The target was an alkylhydroperoxidase AhpD family core domain protein from Bacillota.

Target sequence: MNEAFKESGIAMPLKGGKTVTEENRYLTGLDLQNPLYGNEIAERYVWLPDDFAKALPAFLTELQFGDFASRAGLDSKTRELLIISALAALGGSEMQVKAHFNGALKAGNSKEEIVCVLVQAMPYMGIPRLFNALNSIREYFN

Starting binder sequence: SSLRDIAVLGYLKTFLIGAAIFKDSGNPELREIGNKILDEILEQVRDYFGDPNDPAVQEVEAQVDEIKSR

Structure prediction before any mutation:
Amino acid sequence: MNEAFKESGIAMPLKGGKTVTEENRYLTGLDLQNPLYGNEIAERYVWLPDDFAKALPAFLTELQFGDFASRAGLDSKTRELLIISALAALGGSEMQVKAHFNGALKAGNSKEEIVCVLVQAMPYMGIPRLFNALNSIREYFN
Amino acid sequence: SSLRDIAVLGYLKTFLIGAAIFKDSGNPELREIGNKILDEILEQVRDYFGDPNDPAVQEVEAQVDEIKSR
């Protein structure tokens, strides 16, 4: 087998950047989530049936923060810019865009940097979705 | 589980959209951030699925190659 991975595909080290296991995924994720977002998601969805009210926020904590955000390959500033731009491009995610604007600020991004990234997303989202995203963060500019 | 596998792949595909946004920027600093995002996406899909022949890994690798060729 060729020791080097394909050059035209990004050459990745064979050593993984994995940081969590089944046993520690939740608590690792919670430690990363809480400083930026607190328990907002868990509180927001307590009205769901009990199993879902617990399982869905826990799944988010484990996946987004435990499996993804704990990895060393992207720093917190960059990861939050990536998340907010992708959310804006999806559309219909204005509540999440607003929450991640705050998270991106807490991660050390300036308001100007975050708006710049949202504007860069315009070819992927169109003008109406861009303004929906911008409207969602209006309160941070007063 | 199968639900987690689907969610991981969906999350990575969403991140590919973000990577493309950065890579299409006229700002060289944002393009370099796009390169870092693409590198992380590749490492993450390979770490999670493990097998370099897994169709999920090959699909993400192909999309990264497409974005880098723009």

All structures and binding effects described here were computed predictions, with nothing measured experimentally.

## Step 1: Position 11

Tyr11→Arg, in the binder's first helix, made predicted binding weaker. The tyrosine had rested against the target's Gln64 and Phe68. Arginine still reached Phe68 and hydrogen-bonded to the target's Leu63 backbone, but the binder's Val8 and Leu12 lost contact with Phe68. A charged side chain probably suited this largely nonpolar patch poorly, and the starting design was kept.

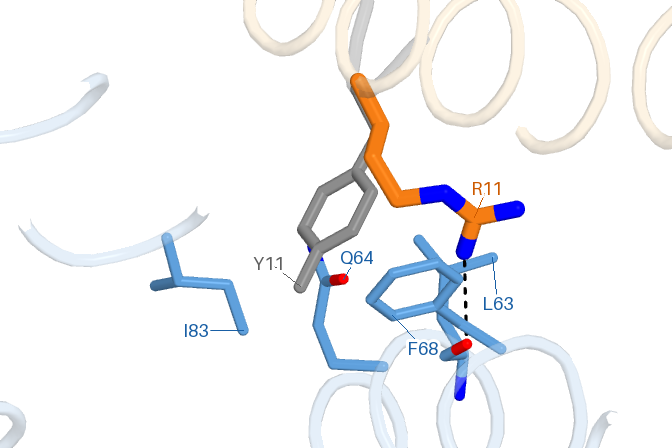
Tyr11→Arg near the target's Leu63, Gln64 and Phe68, with the old side chain gray, the new one orange and target residues blue. Throughout, dashed lines are the polar contacts of just the one model drawn; the discussion ignores those that don't recur across predictions.

## Step 2: Position 11 again

With Tyr11→Leu, predicted affinity was essentially unchanged. Leucine kept the contact with the target's Phe68 and exchanged Gln64 for Leu63. Set beside the arginine result, this suggested that nonpolar bulk mattered here more than the ring or hydroxyl. Tyr11 stayed.

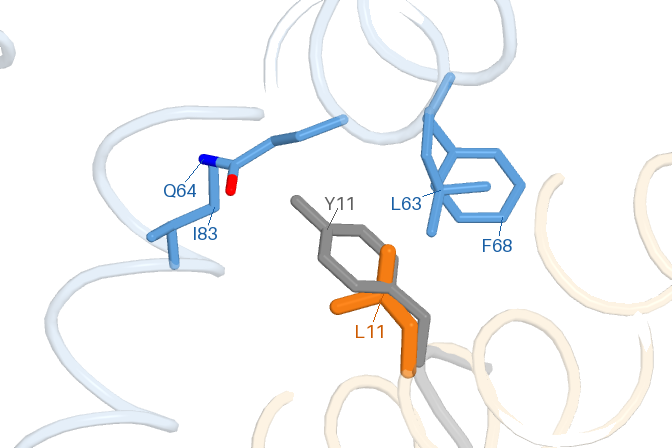
Tyr11→Leu beside the target's Leu63, Gln64 and Phe68.

## Step 3: Positions 4 and 21

Arg4→Trp + Ile21→Val was predicted to impair binding severely, and the complex could not be modelled reliably. In the first helix, Arg4 had formed salt bridges with the target's Glu62 and Asp67, while Ile21 had nestled among its Ser85, Gln120, Ala121 and Tyr124. Tryptophan removed a charge and valine shortened a well-surrounded side chain. Either could have been responsible, and neither was kept.

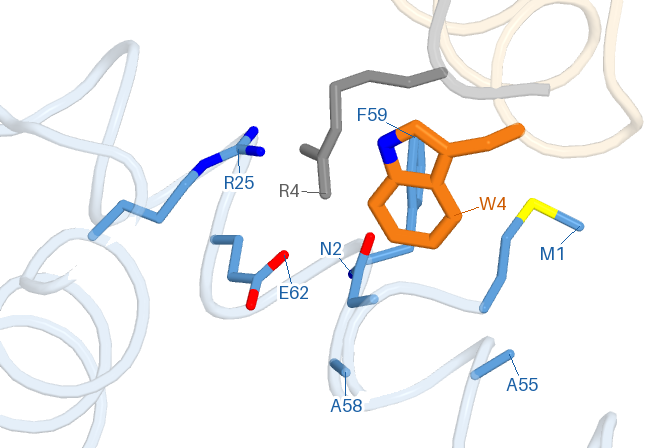
Arg4→Trp with the target's Arg25, Phe59 and Glu62 among the surrounding residues.

## Step 4: Positions 40 and 44

Predicted affinity fell sharply with Glu40→Asp + Gln44→Glu, both in the second helix, leaving no trustworthy binding arrangement. Glu40 had formed salt bridges with the target's Arg71 and Arg79. Gln44 had lain against the target's Phe68 and Arg71 and hydrogen-bonded to its Asp67 backbone. Shorter reach at 40 or a new negative charge near Asp67 might have explained the drop. The pair was discarded.

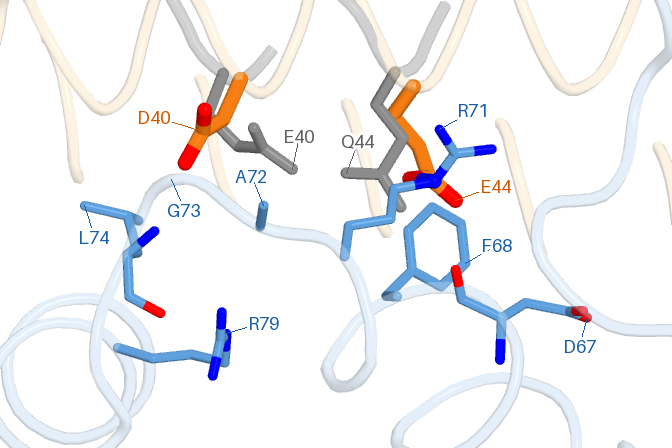
Glu40→Asp + Gln44→Glu near the target's Asp67, Phe68, Arg71 and Arg79.

## Step 5: Positions 26 and 48

The design carrying Gly26→Pro + Tyr48→His was predicted to bind more tightly and became the best design so far. Neither original residue had held a steady contact with the target. Pro26, in a loop, only grazed the target's Gln120, and His48, in the second helix, brushed its Lys18. The binder's Tyr11 and Asp47 gained contacts with the target's Leu63 and Lys18, respectively. Proline may have stiffened the loop, but these small changes did not clearly explain the gain or show which mutation supplied it.

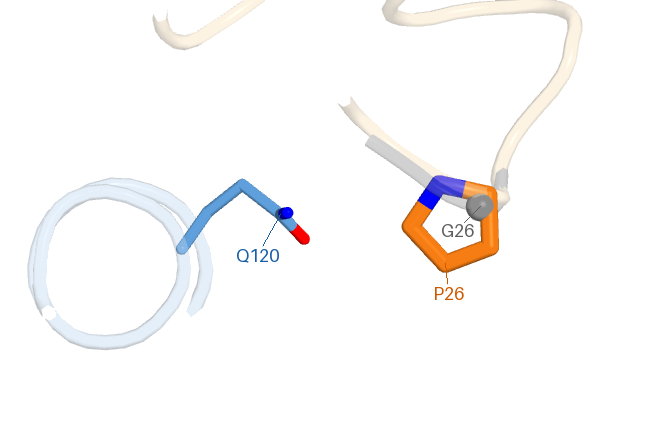
Gly26→Pro beside the target's Gln120.

## Step 6: Positions 25 and 40

Ser25→Lys + Glu40→Asp left predicted binding far weaker than in the best design so far, with no dependable model of the complex. The loop residue Ser25 had hydrogen-bonded to the target's Gln120, a close fit that a long lysine might not reproduce. Aspartate again shortened the acid facing the target's Arg71 and Arg79. The effects could not be separated, and both mutations were dropped.

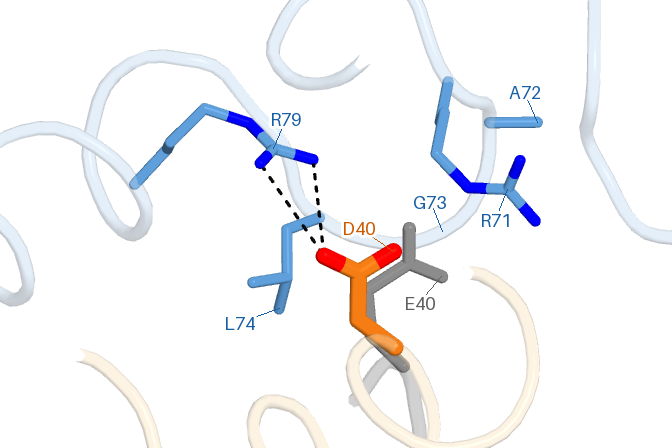
Glu40→Asp near the target's Arg71, Leu74 and Arg79.

## Step 7: Positions 15 and 20

Phe15→Ala + Ala20→Gly caused a large fall in predicted affinity and was rejected. From the first helix, Phe15 had filled a hydrophobic site lined by the target's Phe68, Leu82 and Ile83, whereas alanine hardly reached Leu82. Gly20 kept the backbone hydrogen bond to the target's Tyr124 but lost alanine's packing against it. Both mutations removed nonpolar surface, and glycine may also have loosened the helix.

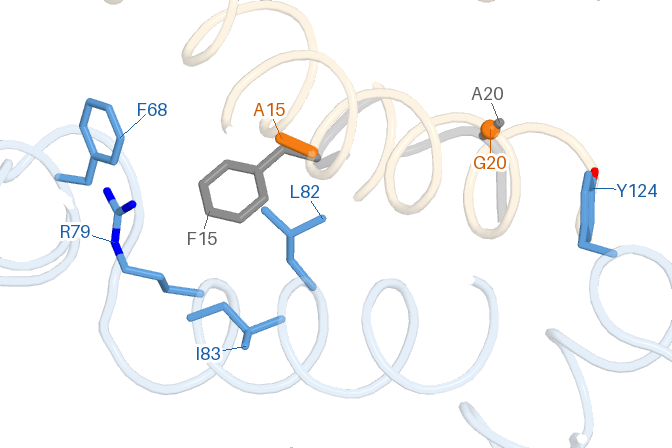
Phe15→Ala + Ala20→Gly with the target's Phe68, Leu82, Ile83 and Tyr124.

## Step 8: Positions 4 and 40

Although both charges were conserved, Arg4→Lys + Glu40→Asp was predicted to bind much more weakly. Lys4 paired with the target's Glu22 and Asp67, where arginine had paired with Glu62 and Asp67. Asp40 still bridged to the target's Arg71 and Arg79. However, the binder's Tyr11 lost the target's Leu63, and its Asp47 lost Gly16 and Gly17 on the target's loop.

The shorter side chains may have kept their salt bridges at the expense of the fit elsewhere. Asp40 had again appeared in a steep decline, though never on its own. Neither mutation was retained.

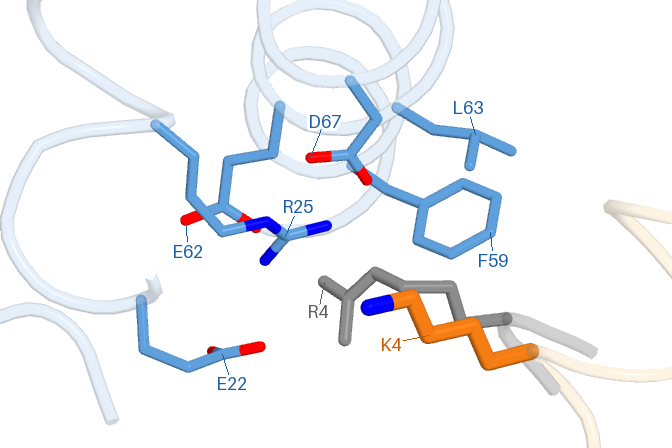
Arg4→Lys near the target's Glu22, Arg25, Glu62 and Asp67.

## Step 9: Position 40

Glu40→Gln alone was predicted to impair binding greatly. Glutamine still leaned on the target's Leu74, but the salt bridges to Arg71 and Arg79 disappeared, as did the hydrogen bond from the binder's Ser25 to the target's Gln120. Because glutamine is nearly the same size as glutamate, this pointed to the negative charge as the important feature. Glu40 stayed.

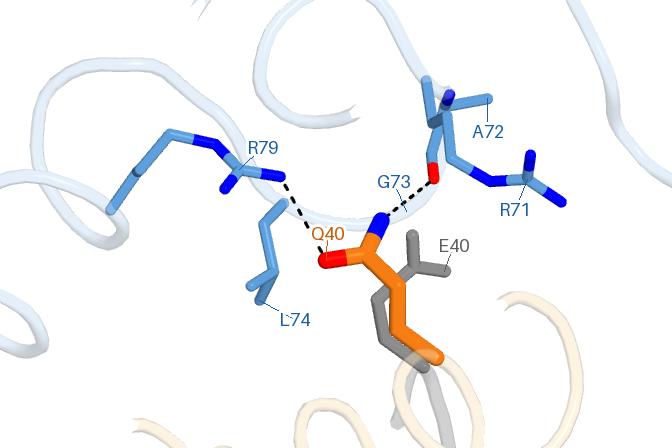
Glu40→Gln beside the target's Arg71, Leu74 and Arg79.

## Step 10: Positions 17 and 40

For Ile17→Ser + Glu40→Lys, predicted affinity dropped steeply and the binder's placement became uncertain. Ile17, in the first helix, had made only light contact with the target's Ala89 and Leu90. Lysine put a positive charge where glutamate had faced the target's arginines, so repulsion was a plausible cause, although serine could have contributed. The pair was not carried forward.

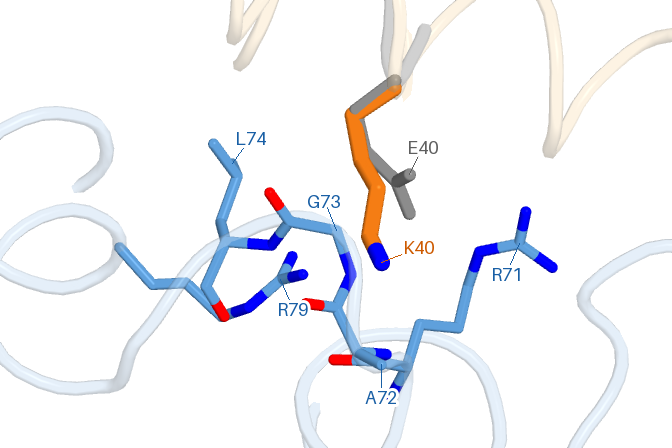
Glu40→Lys, with the variant laid onto the earlier design's pose, near the target's Arg71 and Arg79.

## Step 11: Position 44

Gln44→Val made predicted binding stronger, giving a new best design so far. Glutamine had been lying against the target's Phe68 and Arg71, while valine touched just Phe68, a natural partner for a small hydrophobic group.

The first helix's contacts shifted too. The binder's Leu3, Arg4 and Tyr11 gained the target's Phe52, Phe59 and Leu60, respectively, while Val8 and Tyr11 left Phe68 and Arg4 lost its salt bridge to Asp67. The benefit may therefore have come partly from a reseating of the binder.

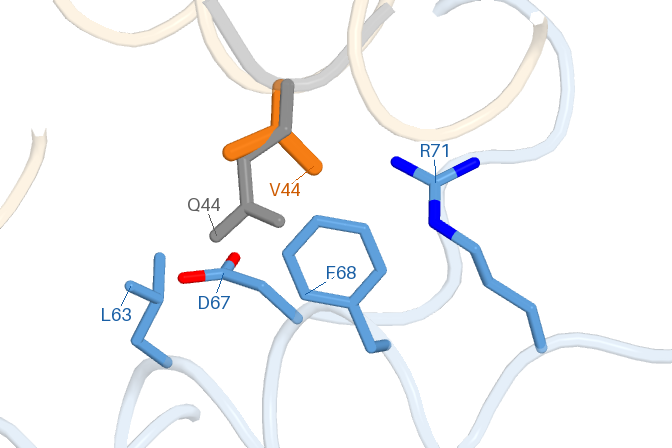
Gln44→Val, with the old binder laid onto the new pose, near the target's Asp67, Phe68 and Arg71.

## Step 12: Position 37

Predicted affinity fell with Ile37→Thr, in the second helix. Isoleucine had touched the target's Leu74 and Leu82, but the smaller, more polar threonine reached only Leu82. The binder's Ala20 also lost its packing against the target's Tyr124. Poorer coverage of the leucines was a likely cost in this design, and Ile37 was retained.

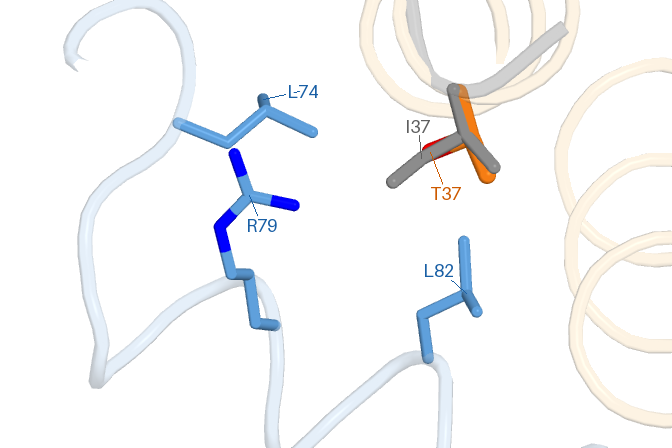
Ile37→Thr near the target's Leu74, Arg79 and Leu82.

## Step 13: Positions 8 and 14

Val8→Phe + Thr14→Ile was predicted to improve binding, and this became the best design so far. In the first helix, Val8 had only skimmed the target's Leu63, and Thr14 its Ala86 and Leu90. Phe8 now sat firmly against Leu63, and Ile14 against the target's Leu87. The binder's Phe15 replaced Tyr11 at Leu63, its Val44 reached the target's Asp67, and its Arg4 gained a salt bridge to the target's Glu22. Larger hydrophobic side chains probably filled slack space, though neither mutation could be credited individually.

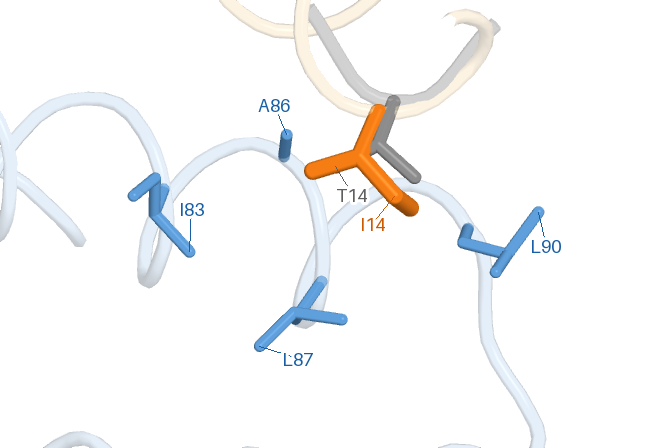
Thr14→Ile among the target's Ile83, Ala86, Leu87 and Leu90.

## Step 14: Positions 15 and 37

Phe15→Tyr + Ile37→Thr left predicted binding about level with the best design so far. Tyr15 kept phenylalanine's contacts with the target's Gln64, Phe68 and Ile83, gave up Leu63, and added Leu82 and a hydrogen bond to Arg79. Thr37 again lost the target's Leu74, as did the binder's Ile33. The new hydrogen bond and a salt bridge from the binder's Asp47 to the target's Arg71 may have offset the losses. The pair was not adopted.

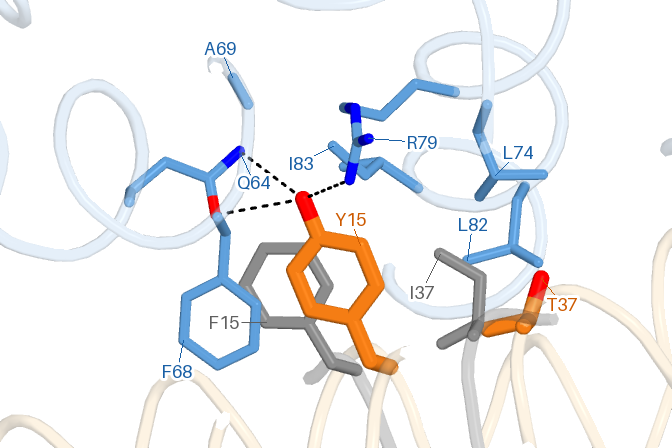
Phe15→Tyr + Ile37→Thr with the target's Phe68, Leu74, Arg79, Leu82 and Ile83.

## Step 15: Position 18

With Gly18→Ala, the binder was predicted to bind far more weakly. Glycine, in the first helix, had sat just within reach of the target's Leu82 and Ala86, and alanine pressed against Leu82. Meanwhile, the binder's Phe15 lost the target's Leu63, and its Glu43 lost a hydrogen bond to the target's Gly17 backbone. Even a methyl group seemed too much for this close approach, so Gly18 stayed.

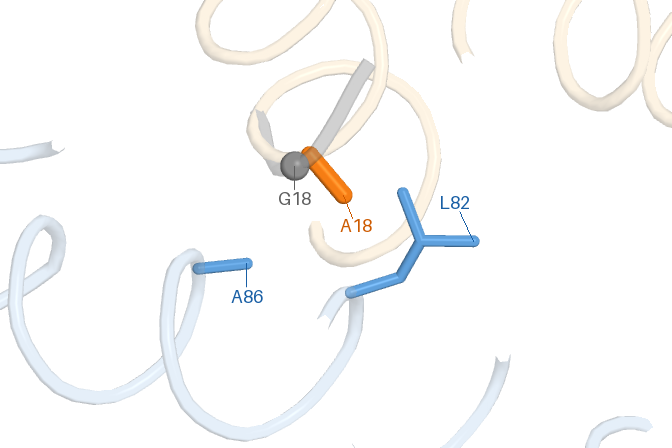
Gly18→Ala facing the target's Leu82 and Ala86.

## Step 16: Position 15

On its own, Phe15→Tyr lowered predicted affinity and was not kept. The ring again traded the target's Leu63 for Leu82, but this time formed no hydrogen bond to Arg79. The binder also lost Arg4's salt bridge to the target's Glu22, Tyr11's hydrogen bond to the Leu56 backbone and Ile41's contact with Phe68.

An unpaired hydroxyl in a hydrophobic site could explain the decline. Tyr15 and Thr37 had each weakened predicted binding separately (Thr37 in an earlier design) yet were neutral together, suggesting that their effects depended on each other.

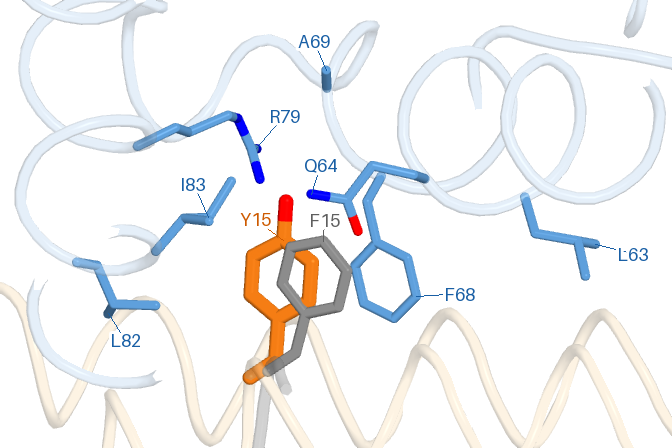
Phe15→Tyr among the target's Leu63, Phe68, Arg79, Leu82 and Ile83.

## The final design and what the predictions favored

The best design overall came from step 13 and carried Val8→Phe + Thr14→Ile + Gly26→Pro + Gln44→Val + Tyr48→His. Its predicted binding was far stronger than the starting design's, and its interface was modelled with confidence.

Final binder sequence: SSLRDIAFLGYLKIFLIGAAIFKDSPNPELREIGNKILDEILEVVRDHFGDPNDPAVQEVEAQVDEIKSR

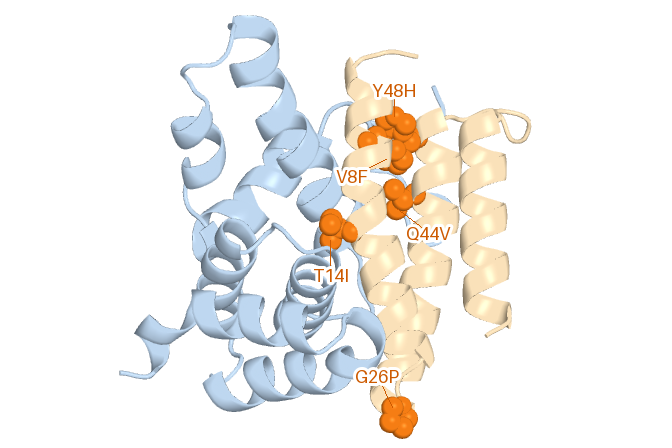
The final complex, with the target pale blue, the binder pale orange and side chains that differ from the start as orange spheres.

The predictions favored a broad hydrophobic face on the binder's first helix. Phe8 and Ile14, introduced together, covered the target's Leu63 and Leu87. Phe15 sat among the target's Leu63, Phe68 and Ile83, and Ala20 and Ile21 met its Tyr124. Position 11 accepted tyrosine or leucine, while position 18 did better as glycine.

On the second helix, they favored Ile37 against the target's Leu74 and Leu82, a small hydrophobic Val44 against its Phe68, and a negatively charged Glu40 by its Arg71 and Arg79. Every variant that replaced Glu40 had much weaker predicted binding. Arg4, paired with the target's Glu22 and Glu62, also looked worth keeping, as did Pro26 + His48, although none was tested alone.

The changes to avoid were removing the charge at 40, adding one at 11, enlarging Gly18, and introducing a polar group at 15 or 37 without a compensating interaction. Shortening Glu40 and stripping the side chains at 15 and 20 were also disfavored, on evidence from paired mutations only.